Q: What are the two sequences?

A: The target is a plasmid stabilization protein from Burkholderiaceae, possibly just one domain: MDLKFLHEALDRLETDAGFDHDLPQAVVRAYRKRLAVFRSATSRHDLLASRSLGMTCQAGGGRCRASLIDNFALVFEIVDDDSLVTVVSINSVESEMSI

The starting design is a 75-residue minibinder: SVVSLEEKRKVREEVSKIVMKRLKEAGPKNREEKIKLKEELMEELGKRLRKKYSSEQAEELIQYVSNMLDDIIMD

The two are predicted to dock like this:
């Protein structure tokens, strides 16, 4: 599936190896791994079948979440008839931090 | 840097599909098998990069892809 990023920092976390936005390196690596899964997937069904994502979506196919590591979560949306993933944010569950 | 962020994004898009396919096929269970898979992928991808790009650009992209494979394959 193709990716779109809501904020430039989310794109830069993937593309710029030296950029971490003050996130733990394990979280950044987990994030990049999740994006590789999105890029390789062909549909929402493929993503839901991935046990490693721990993916949940709101009723009606709105906003989705995938677990990362250390109580971080990846927020995204699947749009355009399962052709595009919009990467929305990385949230910290414990500290309510978000980028 | 002799490679733009846009060109790095294109490389990442293609390599992500290749790596994820090989991960599903190989199913490495331990660190030794993960290292072997990375080495095999780097040999193949390195040849492709040196064929497509200038020597200086290829060396930058090989390092970029090596770091990317660490993120995706290694824990």
């Amino acid at each position: 599936m193709d990716l779109k990023f809501l904020h430039e920092a989310l794109d830069r976390l993937e593309t710029d190896a030296g950029f971490d936005h003050d996130l733990p390196q394990a979280v950044v690596r987990a994030y990049r791994k999740r994006l590789a899964v999105f890029r390789s997937a062909t549909s929402r069904h493929d993503l839901l079948a991935s046990r490693s994502l721990g993916m949940t979506c709101q009723a009606g196919g709105g906003r989705c979440r995938a677990s990362l590591i250390d109580n971080f979560a990846l927020v995204f949306e699947i749009v355009d008839d399962d052709s595009l993933v919009t990467v929305v944010s990385i949230n910290s569950v414990e500290s309510e931090m978000s980028i | 840097s002799v490679v733009s962020l846009e060109e790095k994004r294109k490389v990442r898009e293609e390599v992500s599909k290749i790596v994820m396919k090989r991960l599903k096929e190989a199913g490495p269970k331990n660190r030794e098998e993960k290292i072997k898979l990375k080495e095999e992928l780097m040999e193949e991808l390195g040849k492709r990069l040196r064929k497509k790009y200038s020597s200086e650009q290829a060396e930058e992209l090989i390092q970029y892809v090596s770091n990317m494979l660490d993120d995706i394959i290694m824990d």

All structures and binding effects here are computed, not measured.

Q: What does the site look like?

A: It is mostly helical. One target stretch offers Asp11, Glu14 and Thr15, then a loop with Asp16 and Ala17. Another sets small Ala36, Val37 and Ser40 beside positively charged Arg29, Arg32, Lys33 and Arg39. The binder meets them with its first and third helices and its tail.

Q: Does Arg9Leu make the binder stickier?

A: No, it is predicted to be far less sticky. Arg9, on the first helix, forms a salt bridge with target Asp11 and touches Thr15. The leucine candidate has no reliable placement, plausibly because that charge pair is gone.

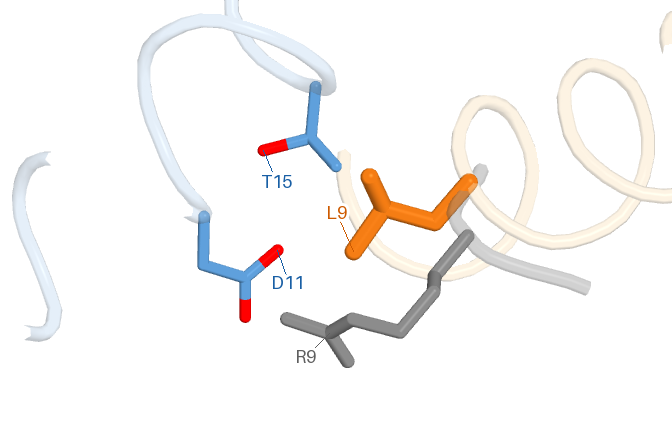
Arg9Leu near target Asp11 and Thr15, with the old side chain gray, the new one orange and target residues blue. In every panel, a dashed line is a polar contact in that particular model; only those that persist from model to model count as bonds in the text.

Q: Does Asn67Met/Asp71Tyr do anything to binding?

A: Yes, it weakens predicted binding. On the third helix, Asn67 has no steady partner, while Asp71 lies against target Arg29 and pairs with Arg32. The candidate's position is uncertain, and the two effects cannot be separated.

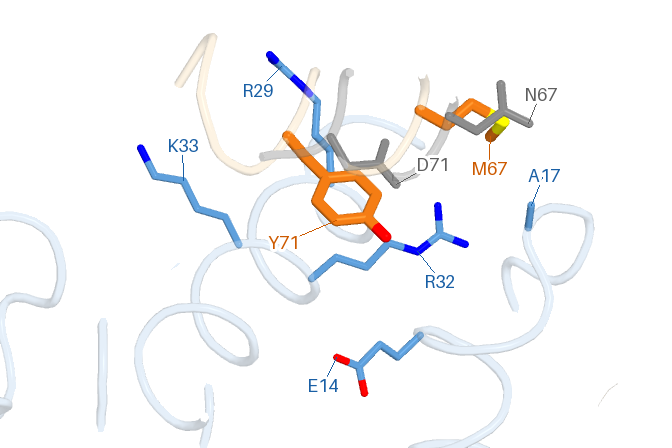
Asn67Met/Asp71Tyr near target Glu14, Ala17, Arg29, Arg32 and Lys33.

Q: Is binding preserved, improved or reduced following Met20Ile?

A: Improved, in the prediction, so this becomes the baseline. Both first-helix side chains cover target Ala36, Val37 and Ser40; the stiffer, branched isoleucine may fit this patch more snugly. The gain comes despite Arg9 losing its contact with target Thr15, and Tyr64 its hydrogen bond there.

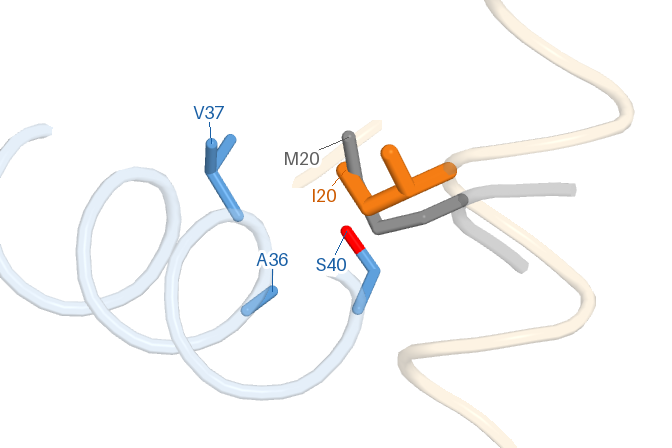
Met20Ile beside target Ala36, Val37 and Ser40.

Q: Does Arg9Glu/Glu13Leu make it stickier?

A: No, expected binding falls sharply, with no dependable pose. Glu13, on the first helix, only grazes target Arg39 in this baseline. The likelier problem is Glu9, which would face target Asp11 with a like charge.

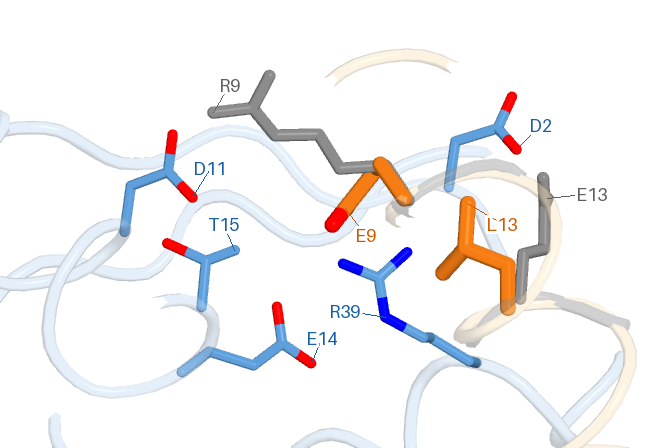
Arg9Glu/Glu13Leu overlaid on the baseline pose, near target Asp11, Thr15 and Arg39.

Q: Does Arg12Val/Tyr64Phe affect binding?

A: Yes, it greatly strengthens predicted binding and becomes the baseline. On the first helix, Val12 gives up arginine's hydrogen bond to the target Glu14 backbone but rests against Glu14 and Arg39. On the third, Phe64 settles onto Thr15, which tyrosine only brushed. Binder Leu5 also gains contact with Thr15, and Lys17 with Arg39. Closer nonpolar packing may explain it, though neither substitution is tested alone.

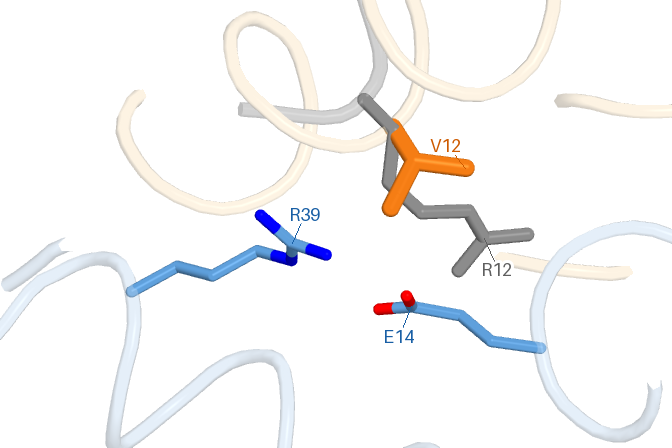
Arg12Val beside target Glu14 and Arg39.

Q: Is binding preserved, improved or reduced with Lys17Tyr/Asp71Trp?

A: Greatly reduced, as modelled. First-helix Lys17 leans on target Arg39, and Asp71 pairs with Arg32. With two bulky rings replacing them, no convincing complex emerges, and either could be responsible.

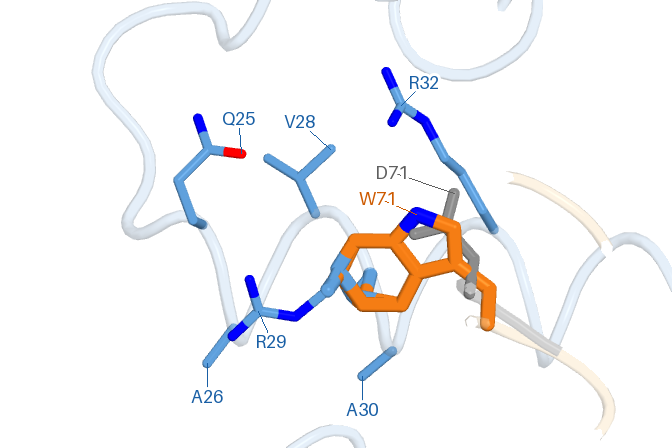
Asp71Trp near target Arg29 and Arg32.

Q: Is the binder stickier with Phe64Met?

A: No, it is computed to be much less sticky. Methionine scarcely reaches target Thr15, where phenylalanine sits firmly. The flat ring seems to supply packing that a flexible chain cannot.

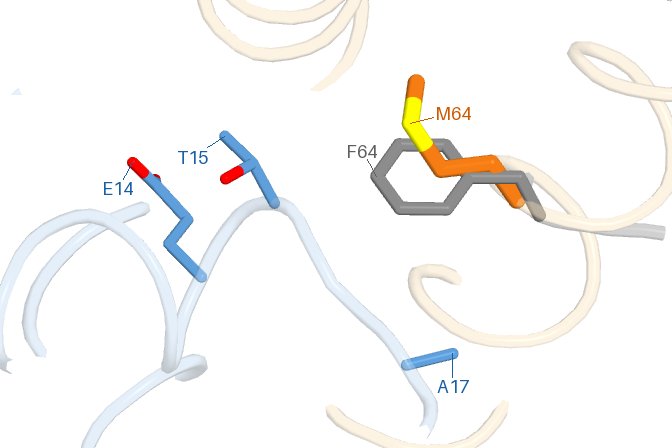
Phe64Met near target Glu14, Thr15 and Ala17.

Q: Does Lys8Gln/Ile72Lys change anything?

A: Yes, predicted binding is much weaker, with no settled pose. First-helix Lys8 only skims target Thr15. Third-helix Ile72 contacts Ala36 and makes a backbone hydrogen bond to Lys33. Lysine there would put positive charge beside Lys33, a plausible but unisolated cause.

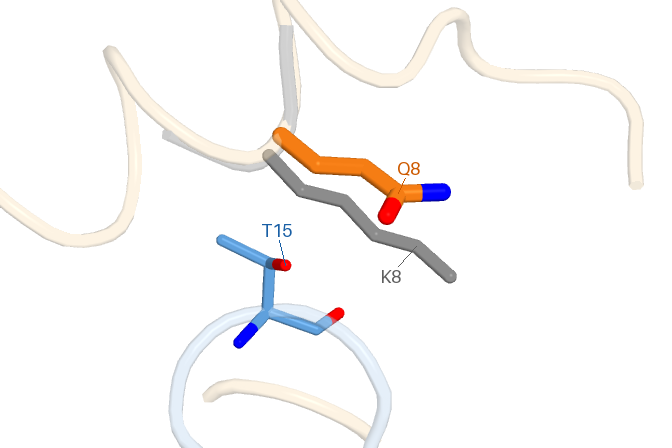
Lys8Gln overlaid on the baseline pose, near target Thr15.

Q: Is binding preserved, improved or reduced after Lys8Glu/Asp75Asn?

A: The prediction is a steep reduction, and the placement is unreliable. Lys8 has just a faint contact with target Thr15, as does the tail's Asp75 with Arg29 and Lys33. Such light contacts do not explain the loss.

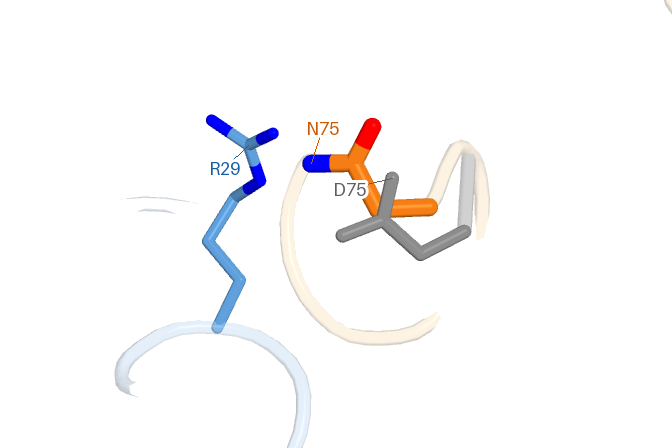
Asp75Asn overlaid on the baseline pose, near target Arg29.

Q: Does Lys17Tyr alone make it stickier?

A: No, less sticky in the model. Tyrosine loses lysine's contact with target Arg39 and only brushes Ser40. The drop is smaller than with Lys17Tyr/Asp71Trp, suggesting that the tryptophan adds its own penalty.

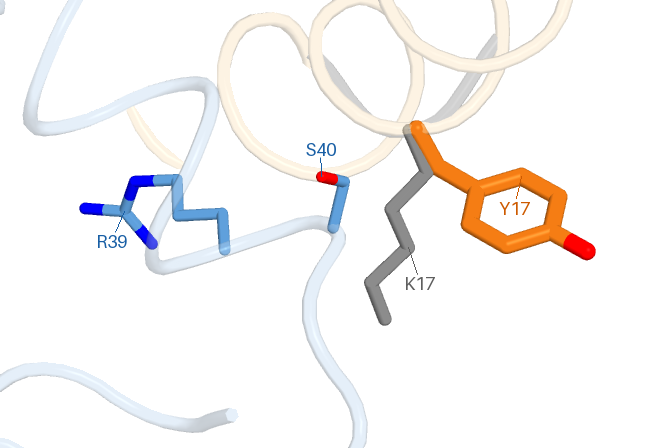
Lys17Tyr near target Arg39 and Ser40.

Q: Does Glu13Gln/Phe64Asn do anything to binding?

A: Yes, it severely weakens computed binding, leaving no trustworthy pose. Glu13 forms a salt bridge with target Arg39 in this baseline, and Phe64 covers Thr15. The two amides remove both the charge and the ring, and either loss could matter.

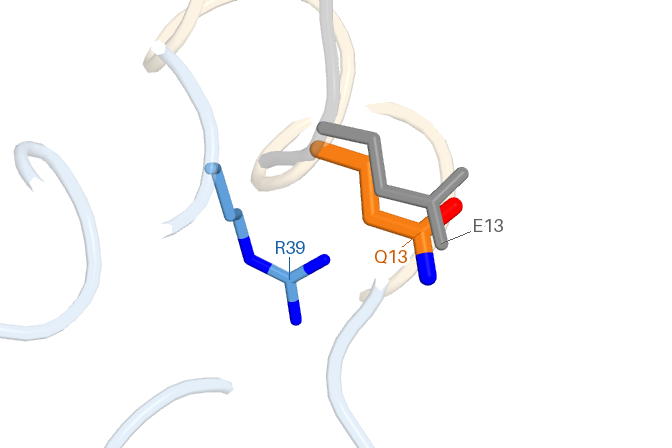
Glu13Gln beside target Arg39.

Q: Is binding preserved, improved or reduced following Lys8Thr?

A: It is predicted to improve, and the substitution joins the baseline. Threonine nestles against target Thr15, which lysine hardly touched. Binder Phe64 also gains contact with Ala17, and Ile72 with Lys33. A short, branched side chain may let the surfaces sit closer.

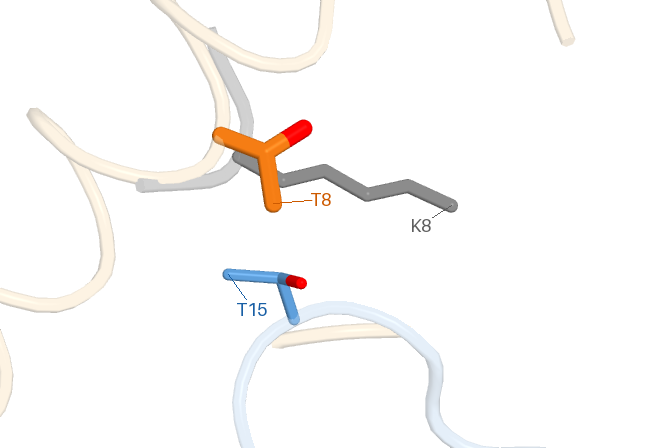
Lys8Thr beside target Thr15.

Q: Does Arg9Met/Val12Phe make it stickier?

A: No, far less sticky by prediction, with no clear docking position. Methionine cannot keep the salt bridge to target Asp11, and phenylalanine may crowd the space valine fills by Glu14 and Arg39.

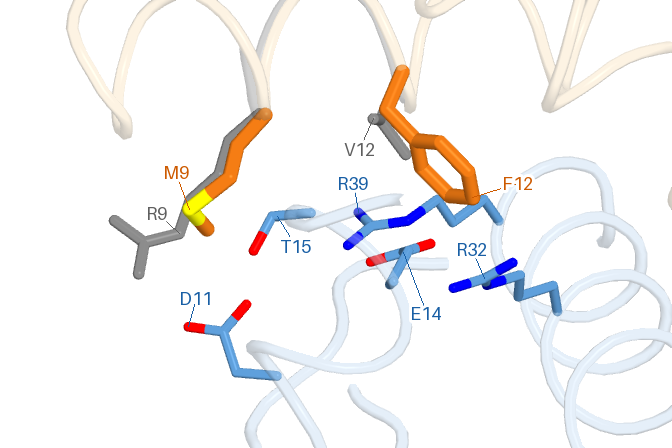
Arg9Met/Val12Phe overlaid on the baseline pose, near target Asp11, Glu14 and Arg39.

Q: Does Glu13Leu have any effect by itself?

A: Yes, it weakens expected binding. Here Glu13 lies near the like-charged target Asp2, whereas leucine rests on Arg39. That looks like a favorable trade, so the contacts leave the result unexplained.

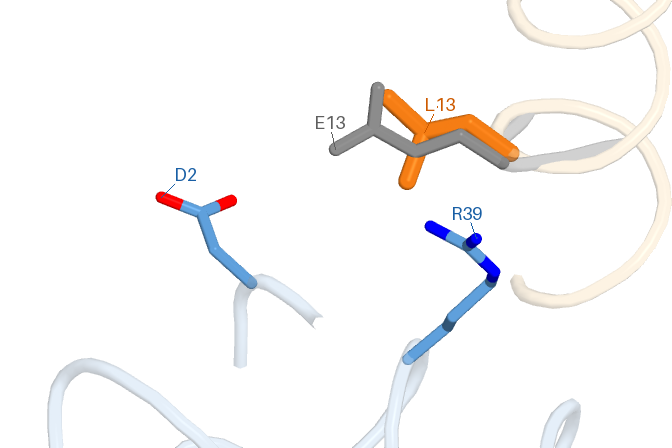
Glu13Leu near target Asp2 and Arg39.

Q: Is binding preserved, improved or reduced with Ile20Asn?

A: Heavily reduced in the prediction, with no secure pose. Isoleucine covers target Ala36, Val37 and Ser40. Polar asparagine probably suits this largely nonpolar patch poorly, since burying an amide costs its hydrogen bonds to water.

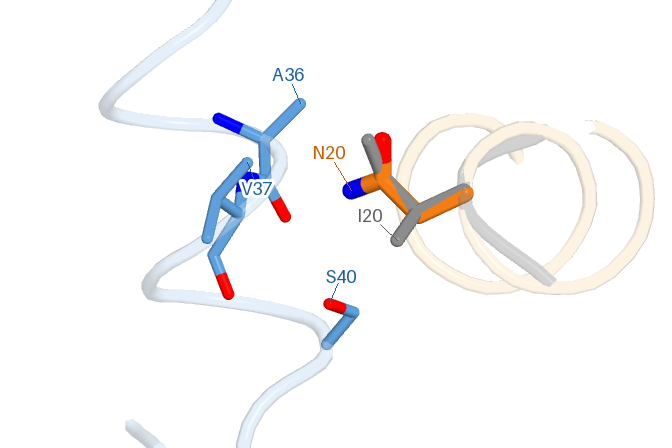
Ile20Asn overlaid on the baseline pose, near target Ala36, Val37 and Ser40.

Q: Is it stickier with Arg9Gln/Phe64Met?

A: No, modelled binding drops steeply and the arrangement is uncertain. The candidate gives up both the charge pairing with target Asp11 and the ring against Thr15 and Ala17. Phe64Met is costly alone, so glutamine's share is unclear.

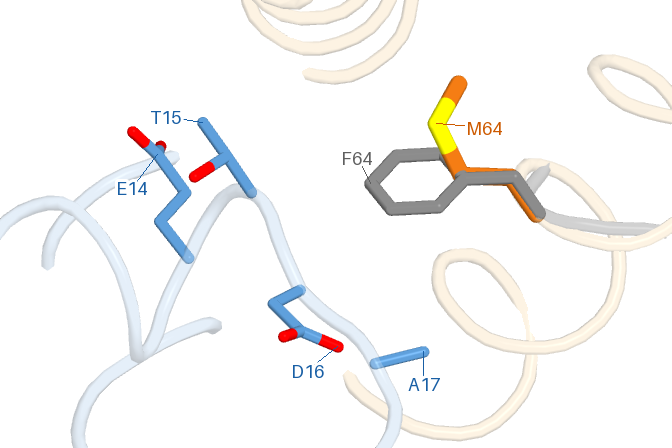
Phe64Met overlaid on the baseline pose, near target Thr15 and Ala17.

Q: Does Glu13Val/Asp71Leu do anything to binding?

A: Not really; it is predicted to be about neutral, and the baseline stays. Val13 contacts target Arg39. Leu71 loses the salt bridge to Arg32 but lies along Arg29, Arg32 and Lys33. Binder Leu5 gains contact with Asp16, while Ile72 loses Lys33. Packing against these long side chains may make up for the missing charge.

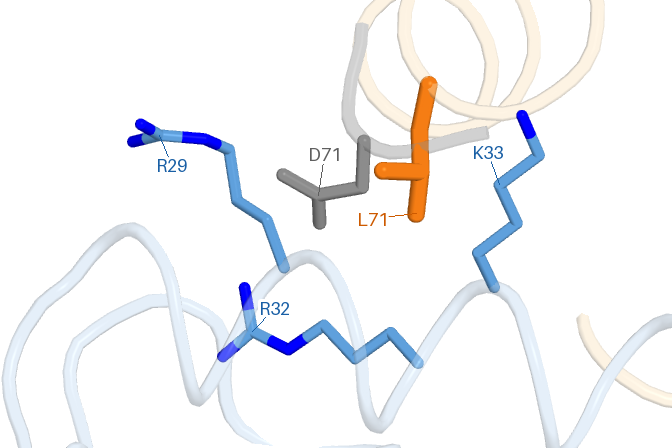
Asp71Leu beside target Arg29, Arg32 and Lys33.

Q: Is binding preserved, improved or reduced after Leu5Gln/Ile72Val?

A: Improved, as computed, making this the baseline. Gln5, early in the first helix, keeps leucine's contact with target Thr15 and adds a hydrogen bond to it. The smaller Val72 still touches Lys33 and Ala36. The new bond may be the reason, but the two effects are not separated.

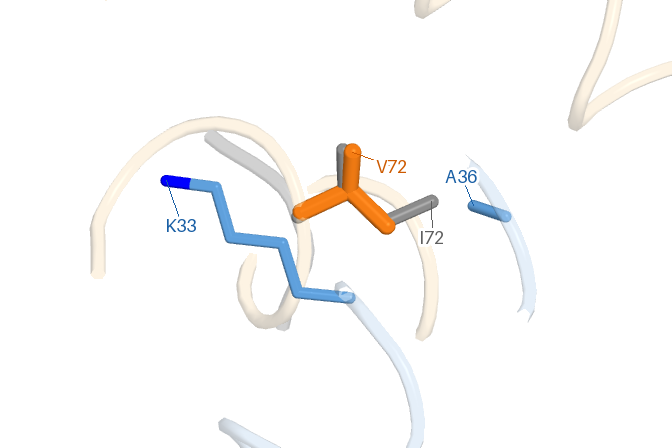
Ile72Val beside target Lys33 and Ala36.

Q: Does Ser16Trp/Val72Trp make it stickier?

A: No, it is predicted to be far less sticky, and the binder shifts. First-helix Trp16 keeps serine's contacts with target Ala36 and Arg39 and adds Ser40, while Trp72 leaves Lys33 and Ala36 for Ser40. New contacts form elsewhere, but binder Gln5 stops packing against Thr15, Val12 against Glu14, and Glu13 against Arg39. The rings seem too bulky together for the original fit.

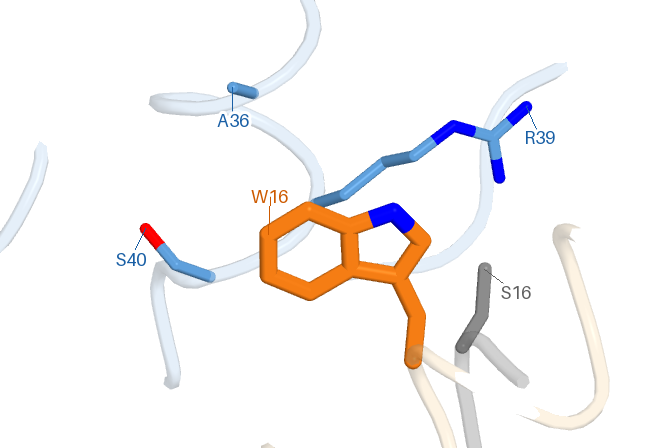
Ser16Trp/Val72Trp near target Ala36, Arg39 and Ser40, with the previous binder overlaid on the new pose.

Q: Which design comes out best?

A: The one carrying Leu5Gln/Lys8Thr/Arg12Val/Met20Ile/Tyr64Phe/Ile72Val, with a confidently modelled interface and far better predicted binding than the start: SVVSQEETRKVVEEVSKIVIKRLKEAGPKNREEKIKLKEELMEELGKRLRKKYSSEQAEELIQFVSNMLDDVIMD

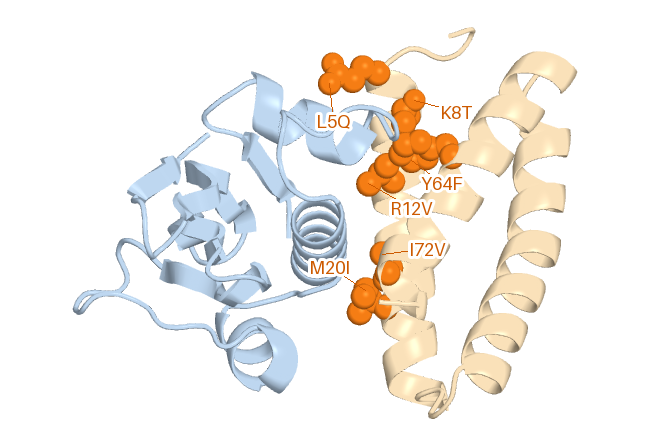
The final complex, target pale blue and binder pale orange, with side chains that differ from the start as orange spheres.

Q: What does this target want from a binder?

A: The predictions favor arginine at binder position 9 to pair with target Asp11, a branched hydrophobic residue at 20 over Ala36, Val37 and Ser40, and phenylalanine at 64 against Thr15 and Ala17. Compact Thr8 also suits target Thr15, and Lys17 suits Arg39. Gln5, Val12 and Val72 belong to favored pairs, so their individual value is less certain.

Binder Glu13 and Asp71 form salt bridges with target Arg39 and Arg32, though valine and leucine together do about as well. The predictions argue against removing the charge at 9, the nonpolar surface at 20 or the ring at 64, and against tyrosine at 17. On evidence from paired substitutions only, they also disfavor lysine at 72 and bulky aromatics at 12, 16, 71 and 72.